Nanobody mutations against a MoaD/ThiS family protein

The target is a MoaD/ThiS family protein from Nitrososphaerota.

Target sequence: MITLKLLGSIKKYCGKESIIVHEKEIMISSIFSILYQNMSNSKHIDTENLLILINGVDLSISGNGKKIKSGDIVTIANLVHGG

Starting nanobody, numbered sequentially along the chain: EVQLVESGGGLVQPGGSLRLSCTASGMKSNPLFMGWYRQAPGNQRELAATIDSGGVTNYADSVKGRFTISRDKNTVYLQMNSLKPEDTAVYYCHLITPYGPSRVRSYWGQGTQVTVSS

A model of the two together, with the target as the first chain:
Amino acid sequence: MITLKLLGSIKKYCGKESIIVHEKEIMISSIFSILYQNMSNSKHIDTENLLILINGVDLSISGNGKKIKSGDIVTIANLVHGG
Amino acid sequence: EVQLVESGGGLVQPGGSLRLSCTASGMKSNPLFMGWYRQAPGNQRELAATIDSGGVTNYADSVKGRFTISRDKNTVYLQMNSLKPEDTAVYYCHLITPYGPSRVRSYWGQGTQVTVSS
Repeated sequence: MITLKLLGSIKKYCGKESIIVHEKEIMISSIFSILYQNMSNSKHIDTENLLILINGVDLSISGNGKKIKSGDIVTIANLVHGG
Repeated sequence: EVQLVESGGGLVQPGGSLRLSCTASGMKSNPLFMGWYRQAPGNQRELAATIDSGGVTNYADSVKGRFTISRDKNTVYLQMNSLKPEDTAVYYCHLITPYGPSRVRSYWGQGTQVTVSS
């Protein structure tokens, strides 16, 4: 299983600290579909700057096509600041 | 600059069909994720359909079996069949791209109106 750990405003909008994904493998892009499906306030989120870490490691090598596998912990935070 | 150009909206009778398209340009990296969200008057914006870079699709329950999302390079399409009055909304193209080492950015189109009315 894959664990999405939700921090900051993402945690608030989804109403939970984590989401468990029962898949062997997903694309990083699937995270966004999962997040929007779990938003409890129905509030529209402008997510200009999201921080995404896989097992605490930054996404710098990910580009398009990076996959998330069973056992991974993905940390997601919204870093919305004016600038 | 990233730009999203939507088209294909309009007025249609219940049971009718429309095909939305959205072409993205100005990205420095290939999109991870493209999709369509919709917003009816007085409601929050909600997911309609998404497609990722690997071709994996996801649909809201309310549109499953009626809507089909597809992608050709930087253009995403939404084929909407068996339209119902409750599908009336502004439909927004949505794009997520890599932005920096651990970051992604989200971009939205200006929206295209779909009205299903007799």

All structures and effects on binding are predictions drawn from modelled interfaces, and none is measured.

The first design mutates F to Y at position 33 in CDR1 and N to Y at position 58 in CDR2. F33 packs on the target's helical S29, F32 and S33, while N58 hydrogen-bonds to its S33 and Q37. Affinity is expected to stay about the same. Neither tyrosine can be placed reliably, and the starting nanobody remains the incumbent, the best design so far.

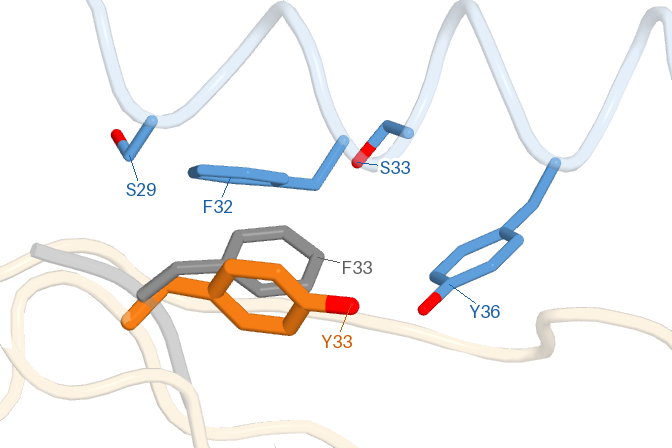
F to Y at position 33 near target S29, F32, S33 and Y36, with the old side chain gray, the new one orange and target residues blue. In every panel, a dashed line is a polar contact in that particular model; the description keeps to bonds found in a majority of the models.

The next design mutates S to Y at position 106 in CDR3, where serine grazes target Y36, T47 and E48. This is expected to reduce affinity and is discarded. The pose is uncertain, but the ring may be too bulky here.

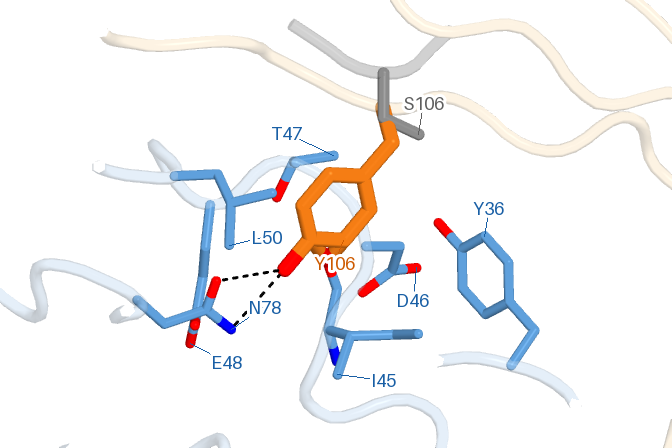
S to Y at position 106 near target Y36, T47 and E48.

The third design combines V to T at position 56 in CDR2 with P to F at position 98 in CDR3. Neither old residue touches the target consistently. The pair is expected to enhance affinity and becomes the incumbent. T56 only brushes target S33, whereas F98 packs on the target loop residues L59 and I61. New hydrophobic packing is a plausible cause, though CDR1 and CDR2 hydrogen bonds also rearrange and neither mutation is tested alone.

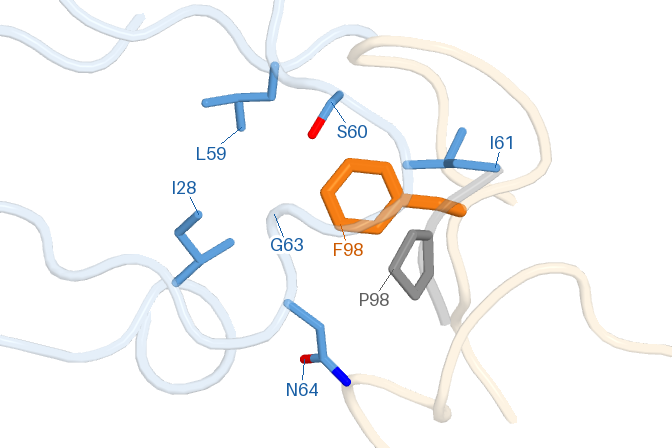
P to F at position 98 near target L59 and I61.

In CDR1, L32 now lies against target S29, F32 and N64. Mutating L to F at position 32 is expected to reduce affinity sharply. No dependable pose emerges, but the site may fit leucine too closely to accept a ring.

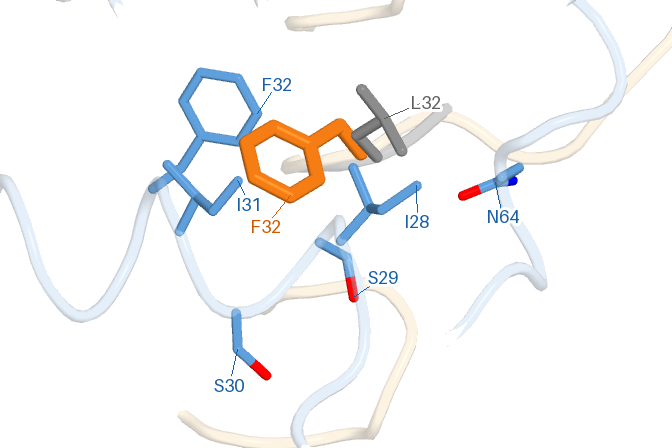
L to F at position 32, overlaid on the earlier pose, near target S29, F32 and N64.

The fifth design repeats L to F at position 32 and adds N to T at position 30, whose backbone hydrogen-bonds to target N64. It is expected to reduce affinity, though less than the phenylalanine alone. Threonine may soften the loss, but the uncertain pose cannot show how. The third design stands.

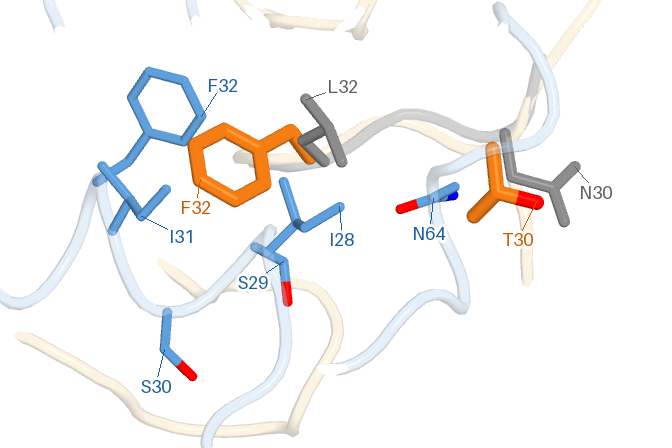
N to T at position 30 and L to F at position 32, overlaid on the earlier pose, near target S29, F32 and N64.

The sixth design mutates S to K at position 102 in CDR3. The serine packs on target D58 and hydrogen-bonds to the backbone of target I52 and L59. A large reduction in affinity is expected. Although lysine cannot be placed with confidence, it probably cannot replace a short hydroxyl side chain tucked against the backbone, even with an acid nearby.

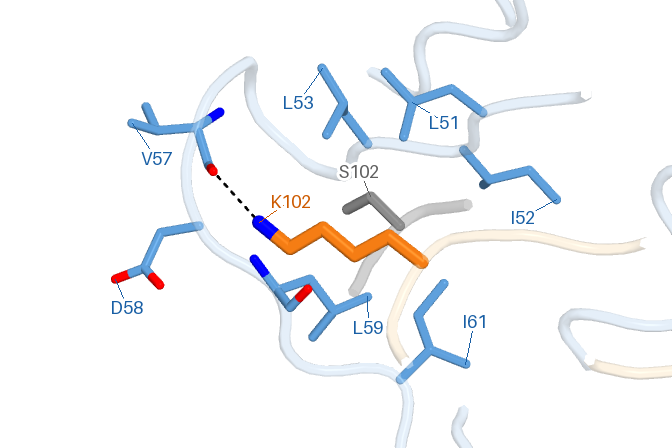
S to K at position 102 near target I52, D58 and L59.

In CDR2, G54 makes only glancing contact with target M27 and S29. The mutation G to T at position 54 is expected to enhance affinity, giving a new incumbent. Threonine packs on M27, in a target strand, and likely fills space that glycine leaves empty. Elsewhere, the nanobody's F98 reaches target G63 and its V104 stops packing on target L50.

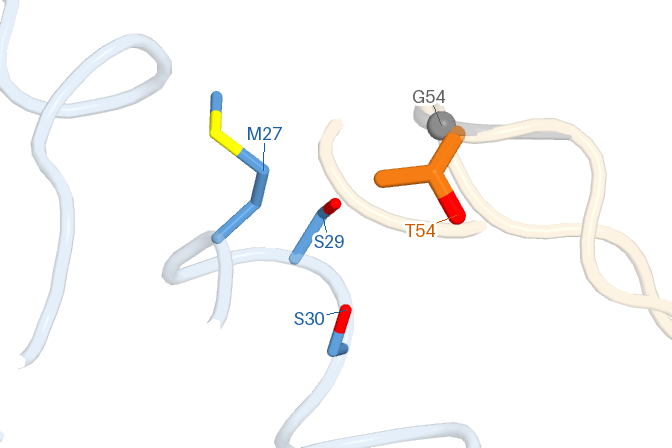
G to T at position 54 near target M27, S29 and S30.

The eighth design mutates S to V at position 102 and V to S at position 104. S102 bonds to the target backbone as before, while V104 pairs its backbone with target L50 and packs on target I52. Together they are expected to reduce affinity greatly. No reliable pose results, and losing either the hydroxyl or the nonpolar packing could be responsible.

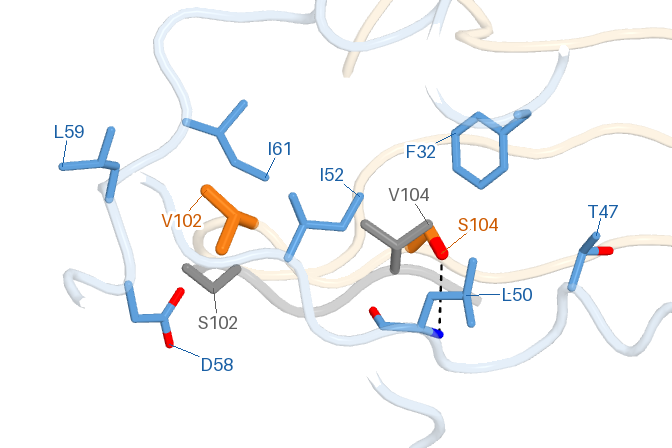
S to V at position 102 and V to S at position 104 near target L50, I52 and L59.

The ninth design pairs L to N at position 32 with G to P at position 100. L32 rests on target S29, F32 and N64, and G100, in CDR3, skims target I61. The expected reduction in affinity is large. The pose is unresolved: asparagine may match leucine's packing poorly, or proline may distort the loop.

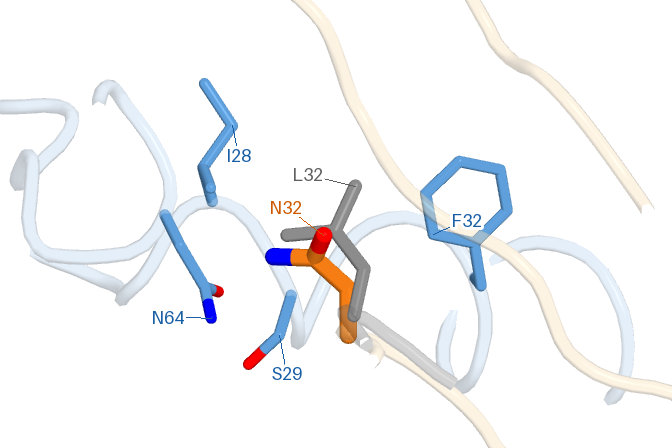
L to N at position 32, overlaid on the earlier pose, near target S29, F32 and N64.

P101 in CDR3 lightly touches target L59, S60 and I61. Mutating P to A at position 101 is expected to reduce affinity markedly. Alanine just grazes target S60, and the nanobody's K28, S29 and F98 all lose contact with target I61, although its V104 gains packing. Proline probably holds the loop in a shape that supports other contacts.

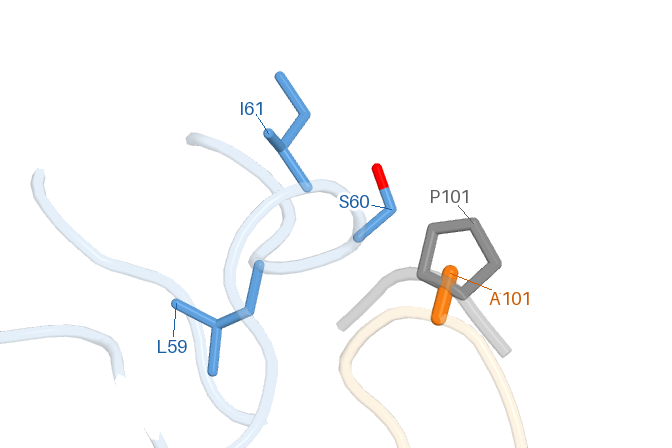
P to A at position 101 near target L59, S60 and I61.

The eleventh design mutates L to K at position 32, replacing the leucine against target S29, F32 and N64. It is expected to reduce affinity steeply. Its pose is uncertain, but a charged, unbranched chain is presumably a poor substitute beside the target's aromatic ring.

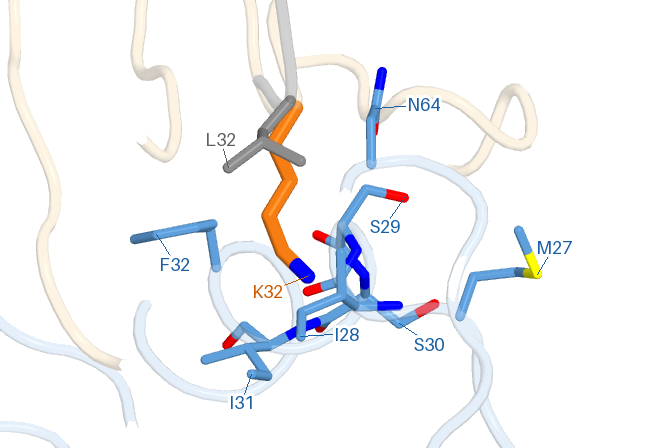
L to K at position 32, overlaid on the earlier pose, near target S29, F32 and N64.

The twelfth design joins Y to A at position 99 with S to V at position 102. Y99, in CDR3, packs on and hydrogen-bonds to target N49, and S102 bonds to target I52 and L59. Affinity is expected to fall substantially, so the seventh design stays. No trustworthy pose is available, and both mutations remove hydrogen-bonding groups, so either may contribute.

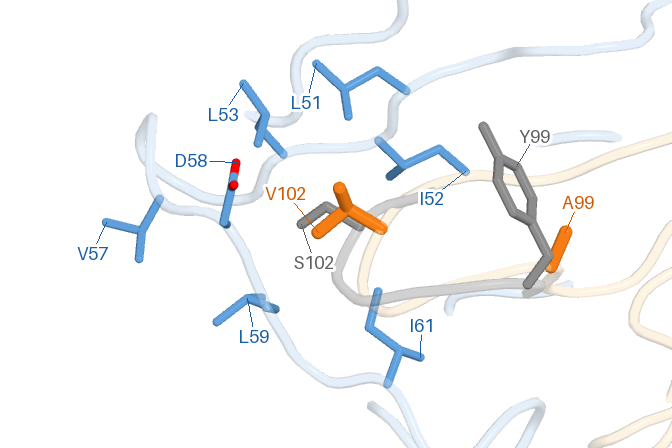
Y to A at position 99 and S to V at position 102, with target I52, D58 and L59.

The thirteenth design mutates F to N at position 33, where the ring now packs on target F32, S33 and Y36. This is expected to enhance affinity and is carried forward. Asparagine keeps only the packing on target F32, so the contacts do not explain the gain, though a smaller residue may sit more easily against the helix.

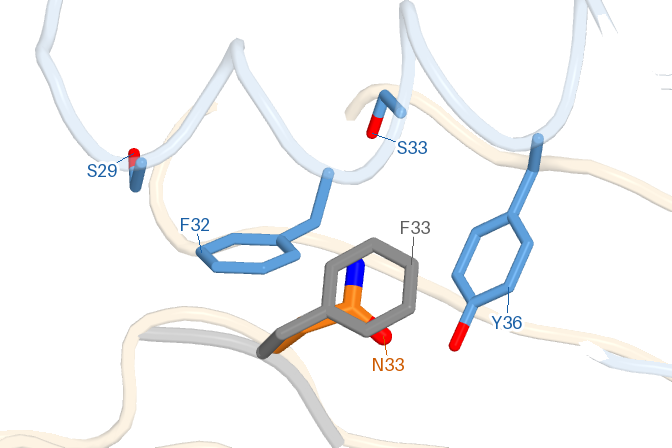
F to N at position 33 near target F32, S33 and Y36.

The fourteenth design mutates S to F at position 29 in CDR1 and N to V at position 58. The nanobody's S29 hydrogen-bonds to the backbone of target I61, and N58 now packs on target Y36. The pair is expected to enhance affinity and takes over as incumbent. F29 packs on target N64, V58 spreads across target S33, Y36 and Q37, and framework W108 reaches target E48. Broader packing may outweigh the contacts lost, but the credit cannot be divided.

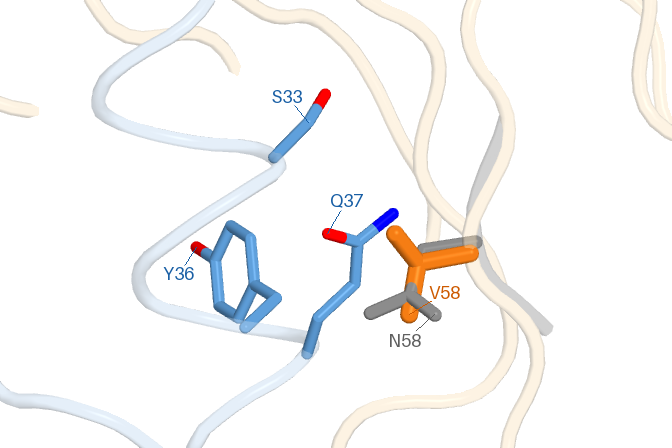
N to V at position 58 near target S33, Y36 and Q37.

L32 now packs on target S29 and F32. With L to W at position 32, a large reduction in affinity is expected. Tryptophan contacts target I28 instead, and the nanobody's N33, V58 and W108 each lose packing. The large ring seems to push the nanobody out of place.

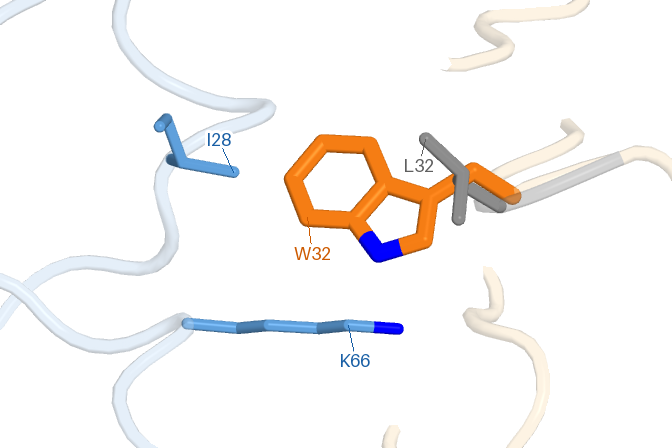
L to W at position 32, with the earlier nanobody overlaid on the new pose, near target I28 and K66.

The sixteenth design combines L to Q at position 32 with T to Y at position 50 in CDR2. L32 sits on target S29 and F32, and T50 on target Y36. This is expected to reduce affinity severely. The pose is unreliable, and either the added polarity at 32 or the added bulk at 50 could be the cause.

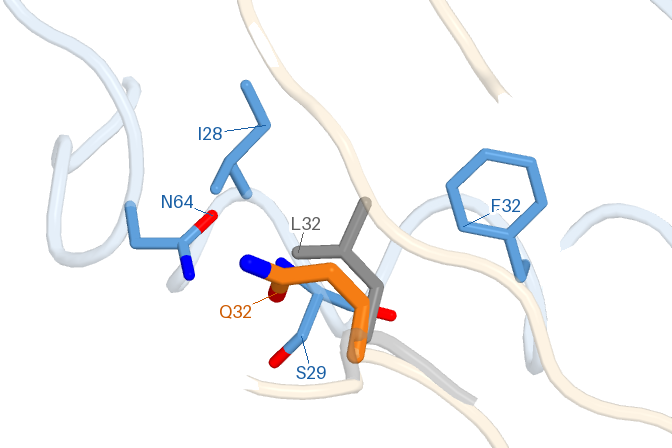
L to Q at position 32, overlaid on the earlier pose, near target S29 and F32.

The seventeenth design mutates S to D at position 102 and R to H at position 105. S102 hydrogen-bonds to target I52, D58 and L59, while R105, also in CDR3, brushes target T47, E48 and N49. Affinity is expected to drop sharply. The pose is in doubt, but aspartate might be repelled by target D58, and histidine weakens the positive charge near target E48.

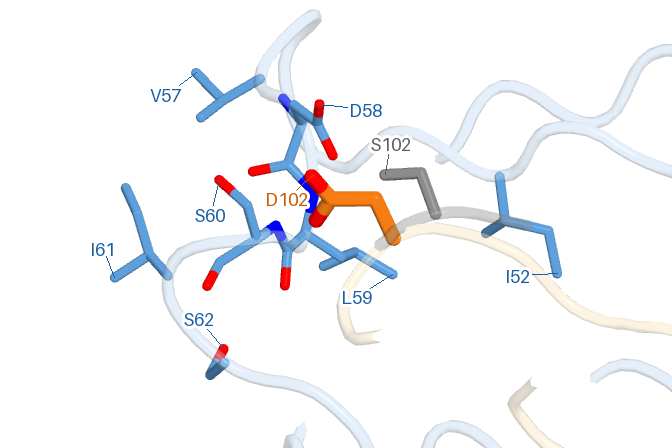
S to D at position 102, overlaid on the earlier pose, near target I52, D58 and L59.

The fourteenth design is the best overall. It carries F29, N33, T54, T56, V58 and F98, has a confidently modelled interface, and is expected to enhance affinity greatly over the start.

Final sequence: EVQLVESGGGLVQPGGSLRLSCTASGMKFNPLNMGWYRQAPGNQRELAATIDSTGTTVYADSVKGRFTISRDKNTVYLQMNSLKPEDTAVYYCHLITFYGPSRVRSYWGQGTQVTVSS

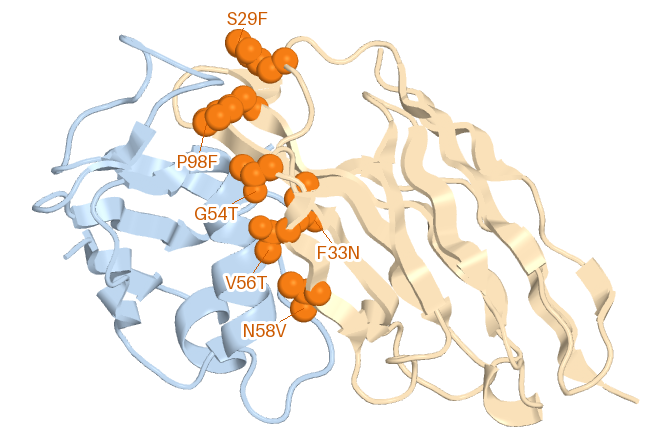
The final complex, with the target pale blue, the nanobody pale orange and side chains that differ from the start as orange spheres.

Against the target's helical face around F32, S33 and Y36, the predictions favor compact nanobody side chains: leucine at 32, asparagine at 33 and, less certainly, valine at 58. Threonine at 54 suits target M27. Phenylalanines at 29 and 98 find room by target N64 and L59, respectively, although each was tested only alongside another mutation.

Along the target strand bearing L50 and I52 and the nearby loop, the predictions favor keeping CDR3's backbone pairing, with proline at 101 to shape the loop and serine at 102 to bond with the target backbone. Y99 and V104 also contact this strand, but their importance is not isolated. The substitutions to avoid, on these predictions, are aromatic, charged or polar residues at 32, alanine at 101, charged residues or valine at 102, and tyrosine at 106.